The starting design was an antibody Fv modelled against the β-sheet face of the small ribosomal subunit protein bS6 from Bacillota, with its heavy chain forming most of the interface. All structures and binding effects described here were model predictions, and none should be taken as an experimental result.

Target sequence: MNKYELALVVSAKIEDDARTATVEKAKEYITRAGGTVTEVEDWGKKKLAYEVQKMSEAYYYFIQFDAEPTVPAEVEQDVRIMDNVLRFLVVRKDEK

Starting design: VH: QVQLVQSGAEVKKPGSSVKVSCKASGYTFTFYNINWVRQAPGQGLEYLGIISPQFDATNYNEKFKGRVTITADKSTSTAYMELSSLRSEDTAVYYCARDVYDPGSSTSSLAVWGQGTMVTVSS VL: DVVMTQSPLSLPVTLGQPASISCRSSQSLVGLNDINLLYWFQQRPGQSPRRLIYQASNRDSGVPDRFSGSGSGTDFTLKISRVEAEDVGVYYCMQLLQVVRTFGQGTKLEIK

Predicted structure:
């Protein structure tokens, strides 16, 4: 059981409800793969240093979760195909 | 061994700027957030802001928004905090602190601290 | 902003006696999975702060078992069962409910 973070960069061109649904769907992908979501950090809207898919702003979320080592790859495959996610990254966060 | 080593003490005039560095070692720099906290002489801890080095994403305490800039240089594993338009009230020890995940916990929080950097603003 | 209020602000204690520090937040600190996002720090004279307690009640590695944290929601307590000379310093609570953290004012513990 390791500690992971899913960073989500979500389109600023969708409504608040759709953005909330995007975050909830990402959490669902984690739980379906056998992970446990432990925190969702809402970092708010940020200007992007470079345009991403012709956007200059996006919403940043950091989702903390506990999982076995096989879970991150499953989560990445599901998140990769989400329409409203401009970037994502799964990072192992625990020290051991 | 995880370490955060900060730049040395500085003496500044009002109206100028200061940039404090925080050199990280013993871990993968982009895996953990760096927080900045200050403490005026005889006073409590005051949070300045945070950076995710992987994403260059920041959040600031609203009190300092517009005057504080937090950056990270991934090639040198170093975070920076710059405070502009300095006032005598900005005289403080400035700390960087790294988040860490603990066994049985998923929440990161200021578990590793730098040694502090004294910034004195004097007229 | 989440306001964190500590009491007392000054705490003189006789060596070997218990000490208790209160922290109250302006809003509930319960996050996901009923985890309380409340943290305690110790700052000894002339030193950087050190984390003592994470998520209200869990001792950090290397923290003596005479330290304990308790509470939930908006009310939290740090207890030291028997104060030792090395416990002199200032104690801070901190919230992590919002990304921009906030600290309590600090409680200065002294041996009388």

Binder residues carry the prefix H: or L: for the heavy or light chain, and target residues carry none. Numbering runs sequentially along each chain and follows no antibody scheme.

The indole of W43, on a target strand, was surrounded by H:N33, H:I50, H:S52, H:A57, H:N59 and L:V99. Beside it, CDR-H2 laid H:F55 across A7, F62, R87 and L89, and formed hydrogen bonds to K46 through H:T58 and H:N59. Toward the target's C-terminus, H:F31 and H:Y32 met the stretch from V91 to K93, and H:R98 formed a salt bridge with E95. CDR-H3 also reached K3, T38 and Q64, while CDR-L1 lay along V37 to E39. Each step made one substitution in the reference, meaning the best design up to that point, and was judged against it.

The first step, H:G104P in CDR-H3, was predicted to weaken binding greatly. The glycine had only grazed K3, yet with proline the model could not place the binder with confidence. So light a contact hardly explained the loss. Proline restricts the backbone and removes its amide hydrogen, which may have denied the loop a shape open to glycine.

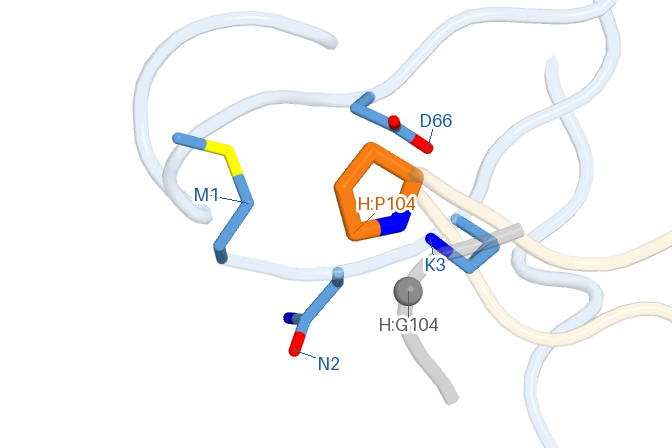
H:G104P laid onto the reference pose near M1, N2, K3 and D66, with the old side chain in gray, the new one in orange and target residues in blue. These views use one predicted model apiece and draw its polar contacts as dashes; the text counts only contacts that most of the models share.

With H:Y101W, in the same loop, the design was much less likely to bind, by the model. The tyrosine had rested against K3 and K93, whose long aliphatic stems suit an aromatic face. Tryptophan gave no reliable bound structure, suggesting that aromatic character was not enough and that the larger ring fitted poorly.

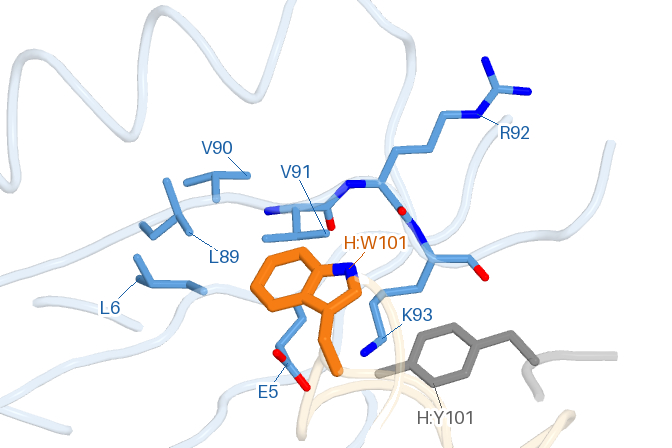
H:Y101W overlaid on the reference pose, with E5, L89, V91 and K93.

The third step, H:G104Y, was computed to be highly unfavorable. The glycine's faint contact with K3 gave way to a complex too uncertain to interpret. Proline and tyrosine differ widely in chemistry, so their shared outcome pointed to a need for glycine's small size or backbone freedom.

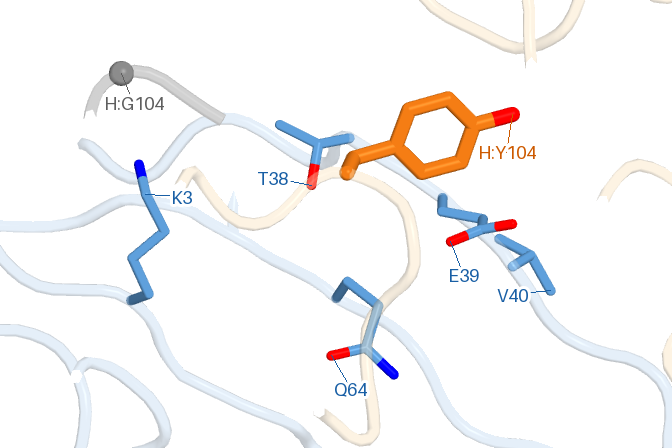
H:G104Y placed on the reference pose beside K3, T38, E39 and Q64.

In CDR-H2, H:S52V was predicted to destabilize the complex severely. The serine had sat against W43, and the valine variant found no dependable docking arrangement. Although a hydrophobic group might seem a natural partner for an indole, valine branches close to the backbone and lacks a polar group, and either feature could have been responsible.

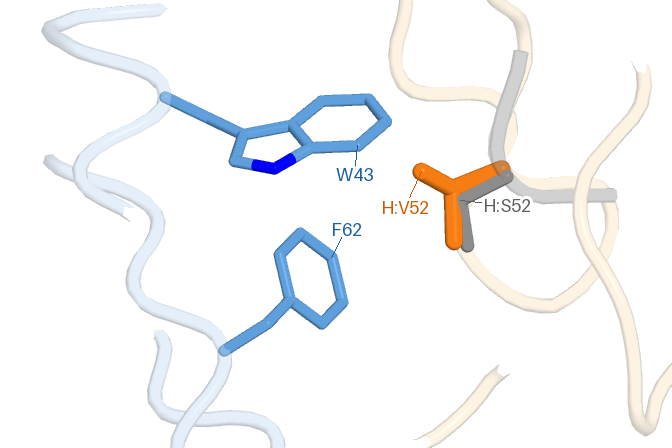
H:S52V superimposed on the reference pose next to W43 and F62.

H:Q54W, further along that loop, was far inferior by the score. The glutamine had leaned on L89, whereas no trustworthy contacts could be assigned to the tryptophan. A flexible side chain can lie against leucine while turning its amide toward solvent, an accommodation perhaps unavailable to a broad, rigid ring.

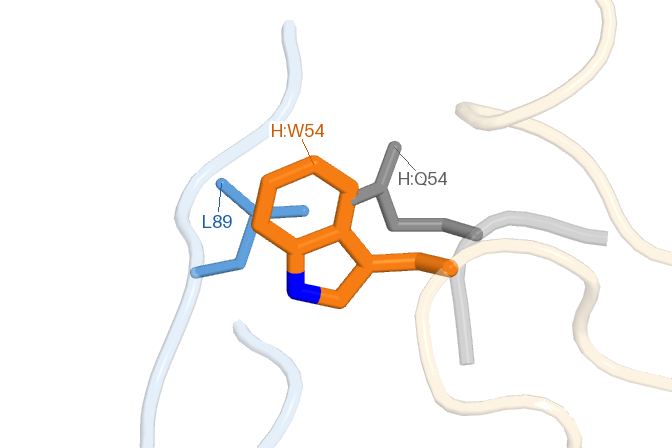
H:Q54W shown with the target's L89.

The sixth step, H:A57V in CDR-H2, was predicted to strengthen binding. Alanine had touched W43 and Y60; valine kept both and also reached K46 and F62, probably because its added methyl groups filled spare room in this largely aromatic patch. Elsewhere, H:Y32 lost its hydrogen bond to the K93 backbone and came against D94. This variant became the reference.

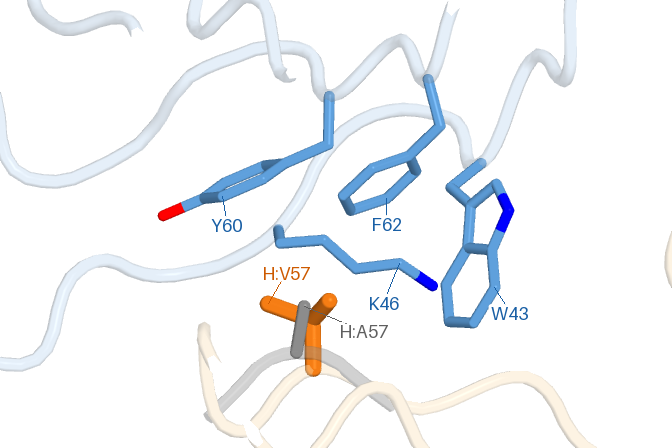
H:A57V among W43, K46, Y60 and F62.

H:P103N, in CDR-H3, left predicted binding essentially unchanged. The proline had made no persistent contact with the target, and the asparagine merely brushed K3, while H:Y101 gained packing against Q64. The position appeared peripheral, with no strict need for the proline ring, and the substitution was not carried forward.

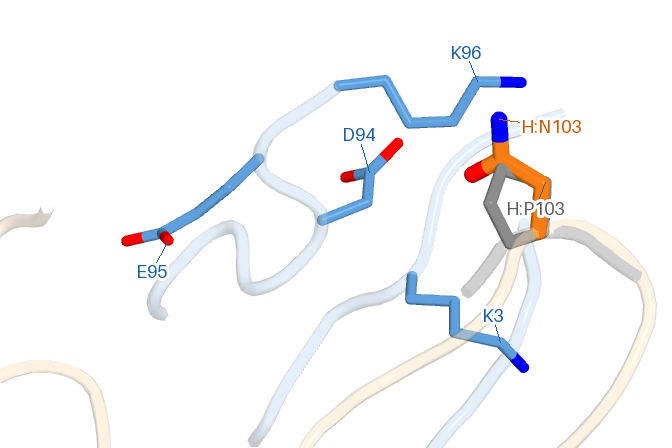
H:P103N with K3, D94, E95 and K96.

The light-chain substitution L:V99N, in CDR-L3, made binding far less likely, by the model. Valine had supplied the light chain's share of the enclosure around W43, and with asparagine the binder's placement became uncertain. A polar amide was presumably a poor replacement for the nonpolar surface on this side of the indole.

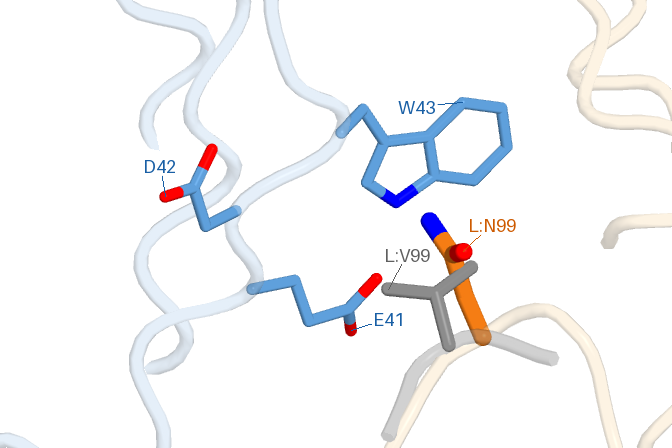
L:V99N beside E41, D42 and W43.

In the ninth step, H:F55D in CDR-H2 was computed to be strongly unfavorable. In the reference, the phenyl ring covered A7, Y60, F62 and L89; the aspartate variant yielded no credible complex. The likely cost was the loss of that cover, together with the burial of a charge against hydrophobic side chains, for which the nearby R87 evidently did not compensate.

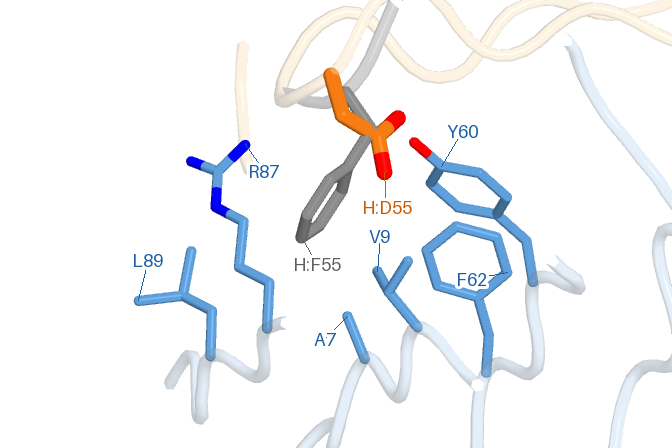
H:F55D laid onto the reference pose over A7, V9, Y60, F62, R87 and L89.

H:N59Y, also in CDR-H2, was predicted to weaken binding. Tyrosine remained against W43, as asparagine had been, but did not keep the hydrogen bond to K46, and H:V57 lost touch with F62. H:Y32 exchanged its packing on D94 for hydrogen bonds to the backbone of K93 and E95. Those gains at the target's tail apparently mattered less than the losses around CDR-H2.

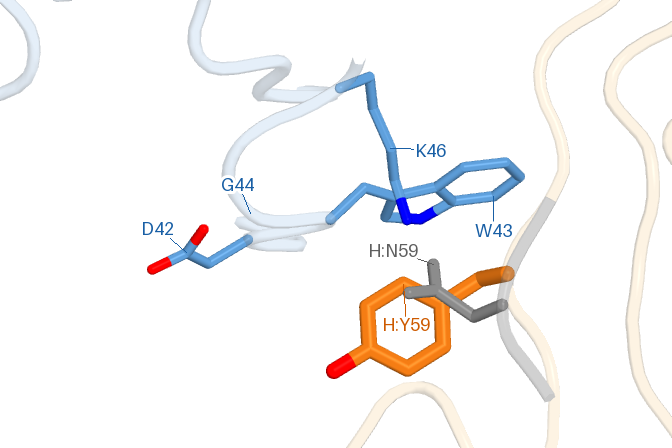
H:N59Y near D42, W43, G44 and K46.

The next step, H:V57T, was predicted to destabilize the complex greatly. Valine had been nestled among W43, K46, Y60 and F62, but with threonine the model settled on no convincing binding mode. The two side chains are nearly the same shape, differing by a hydroxyl in place of a methyl, so the result implied that this site preferred a nonpolar group.

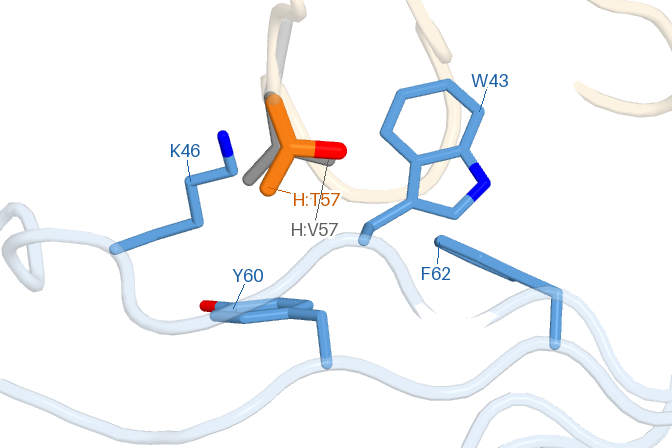
H:V57T overlaid on the reference pose amid W43, K46, Y60 and F62.

At the same position, H:V57M was inferior by the score. Methionine touched the same target residues as valine, so the local contacts did not explain the decline, although H:Y32 lost both its packing and a hydrogen bond at D94. Taken with alanine and threonine, the result suggested that a compact hydrophobe of intermediate size fitted best. Valine was retained.

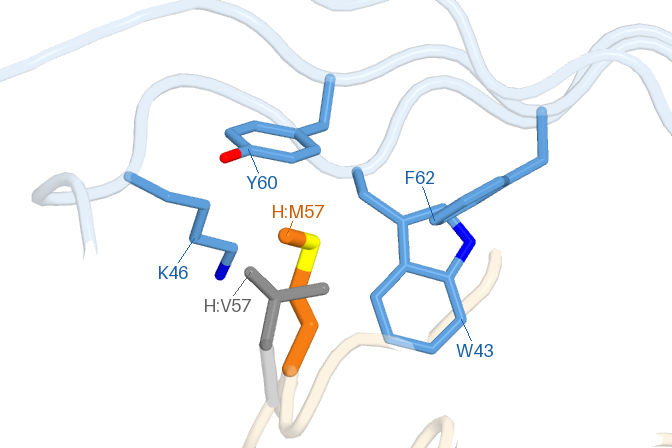
H:V57M against W43, K46, Y60 and F62.

In CDR-H1, H:N33W left the design much less likely to bind, by the model. The asparagine had flanked W43, and the variant could not be docked with any certainty. With several binder side chains already gathered around the target's indole, there may have been no room for another.

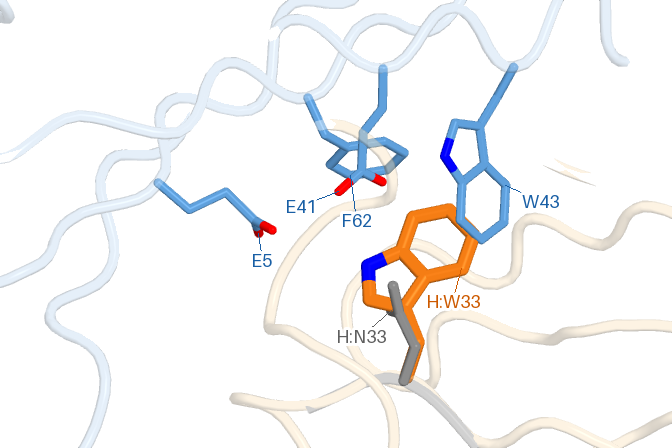
H:N33W placed on the reference pose near E5, E41, W43 and F62.

The fourteenth step, H:S52N, was predicted to strengthen binding greatly. Asparagine preserved the serine's contact with W43 and extended to F62, while H:Y32 ceased to pack against D94. Given the earlier result with valine, the position seemed to favor a polar side chain, unbranched at its β-carbon, that was long enough to reach both aromatic rings. The substitution joined H:A57V in the reference.

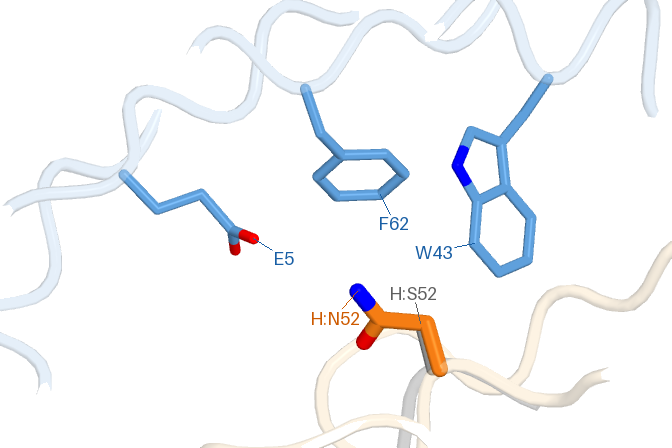
H:S52N with E5, W43 and F62.

H:S105G, in CDR-H3, was computed to be favorable. The serine's backbone had formed a hydrogen bond to K3, whereas that of the glycine bonded to D66, and H:T107 came to rest on E39. Since both bonds used the main chain, the side chain may have been dispensable, and its removal probably let the loop settle differently against the target. This substitution was also carried forward.

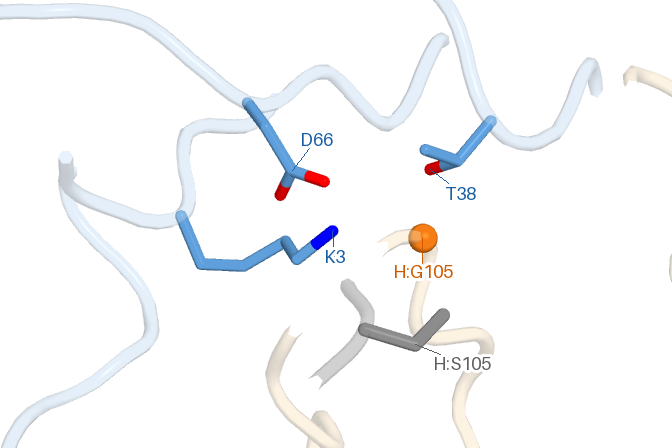
H:S105G near K3, T38 and D66.

At the neighboring position, H:G104R was far inferior by the score. The glycine now lay in slight contact with D66, and an arginine might in principle have paired with that carboxylate, but no well-defined complex emerged. As with proline and tyrosine, the simplest reading was that the loop needed the compactness or flexibility of glycine.

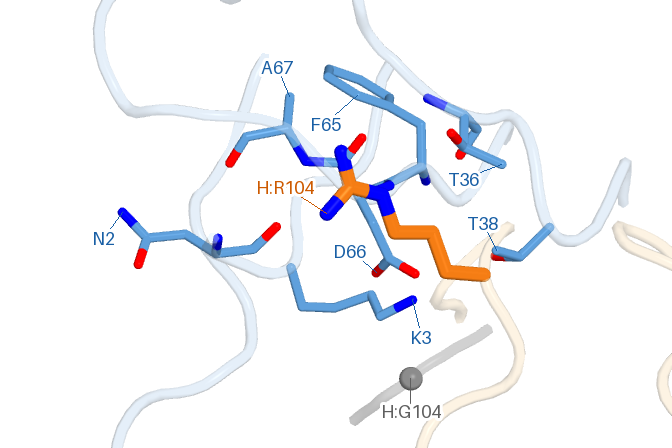
H:G104R superimposed on the reference pose beside K3, T36, T38 and D66.

L:L32I, in CDR-L1, was predicted to destabilize the complex. Leucine had lain along V37, T38 and E39, and isoleucine kept those contacts and added V40. The contacts therefore did not account for the outcome, although branching nearer the backbone may have strained the loop. The reference kept its leucine.

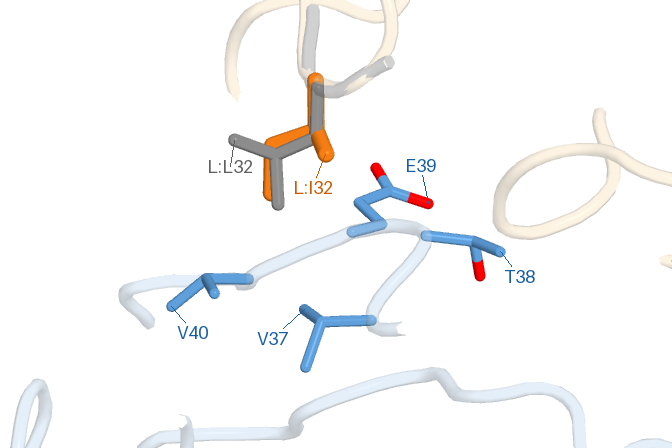
L:L32I alongside V37, T38, E39 and V40.

In CDR-H2, H:F55V was predicted to weaken binding sharply. Phenylalanine had by then spanned A7, V9, Y60, F62, R87 and L89, of which valine reached only F62. The hydrogen bond from H:G105 to D66 and the packing of H:T107 on E39 also disappeared. New contacts of H:F31 with K93, H:Q54 with V91 and H:N59 with W43 did not make up the difference. Together with the aspartate result, this suggested that the patch required breadth as well as hydrophobicity.

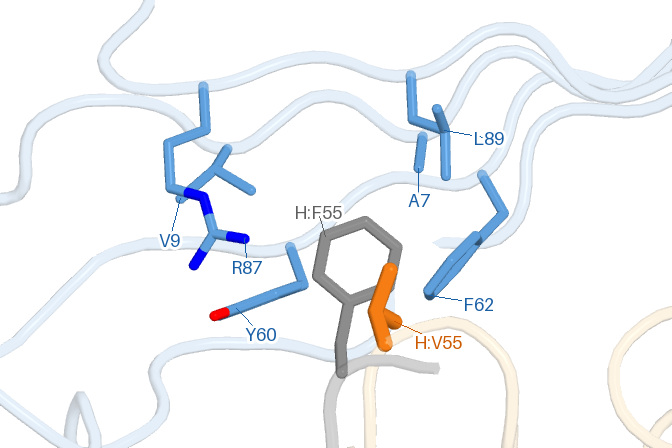
H:F55V over A7, V9, Y60, F62, R87 and L89.

The best design of the series thus combined H:S52N, H:A57V and H:S105G with an unchanged light chain. It was far superior to the starting design by the score, and its interface was predicted with confidence.

Final design: VH: QVQLVQSGAEVKKPGSSVKVSCKASGYTFTFYNINWVRQAPGQGLEYLGIINPQFDVTNYNEKFKGRVTITADKSTSTAYMELSSLRSEDTAVYYCARDVYDPGGSTSSLAVWGQGTMVTVSS VL: DVVMTQSPLSLPVTLGQPASISCRSSQSLVGLNDINLLYWFQQRPGQSPRRLIYQASNRDSGVPDRFSGSGSGTDFTLKISRVEAEDVGVYYCMQLLQVVRTFGQGTKLEIK

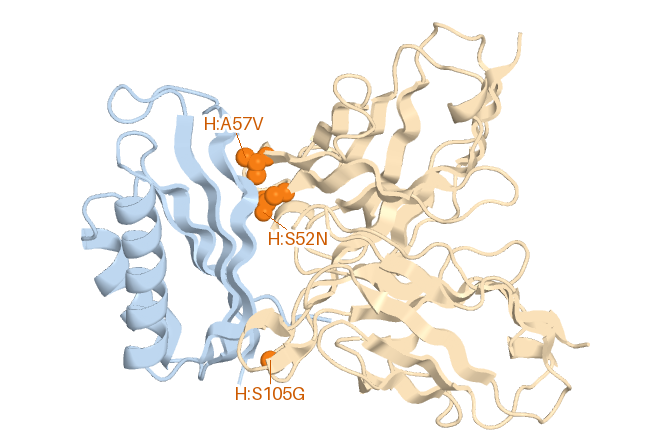
The whole final complex, with the target in pale blue, the binder in pale orange and the substitutions H:S52N, H:A57V and H:S105G as orange spheres.

Overall, the predictions favored a binder that closely covered W43 and the adjoining hydrophobic face of the sheet, chiefly through CDR-H2. They preferred a broad aromatic ring at H:F55, a compact nonpolar side chain at H:V57 and a polar amide at H:N52, all converging on F62. Around W43 they favored the modest size of H:N33 and the nonpolar surface of L:V99, with H:N59 hydrogen bonded to K46 and the W43 backbone. Further out, they favored H:Y101 against K3 and K93, glycine at both H:G104 and H:G105 near D66, and leucine at L:L32 along the strand from V37 to E39.

The same predictions argued against tryptophan in place of H:N33, H:Q54 or H:Y101, tyrosine in place of H:N59, and every replacement tried for H:G104. They also disfavored polar or charged groups at H:F55, H:V57 and L:V99, a smaller hydrophobe at H:F55, a longer one at H:V57, and the β-branched residues tried at H:52 and H:55 or at L:32. On this surface, the computed gains came from small adjustments of reach and loop flexibility that left the hydrophobic center of the interface intact.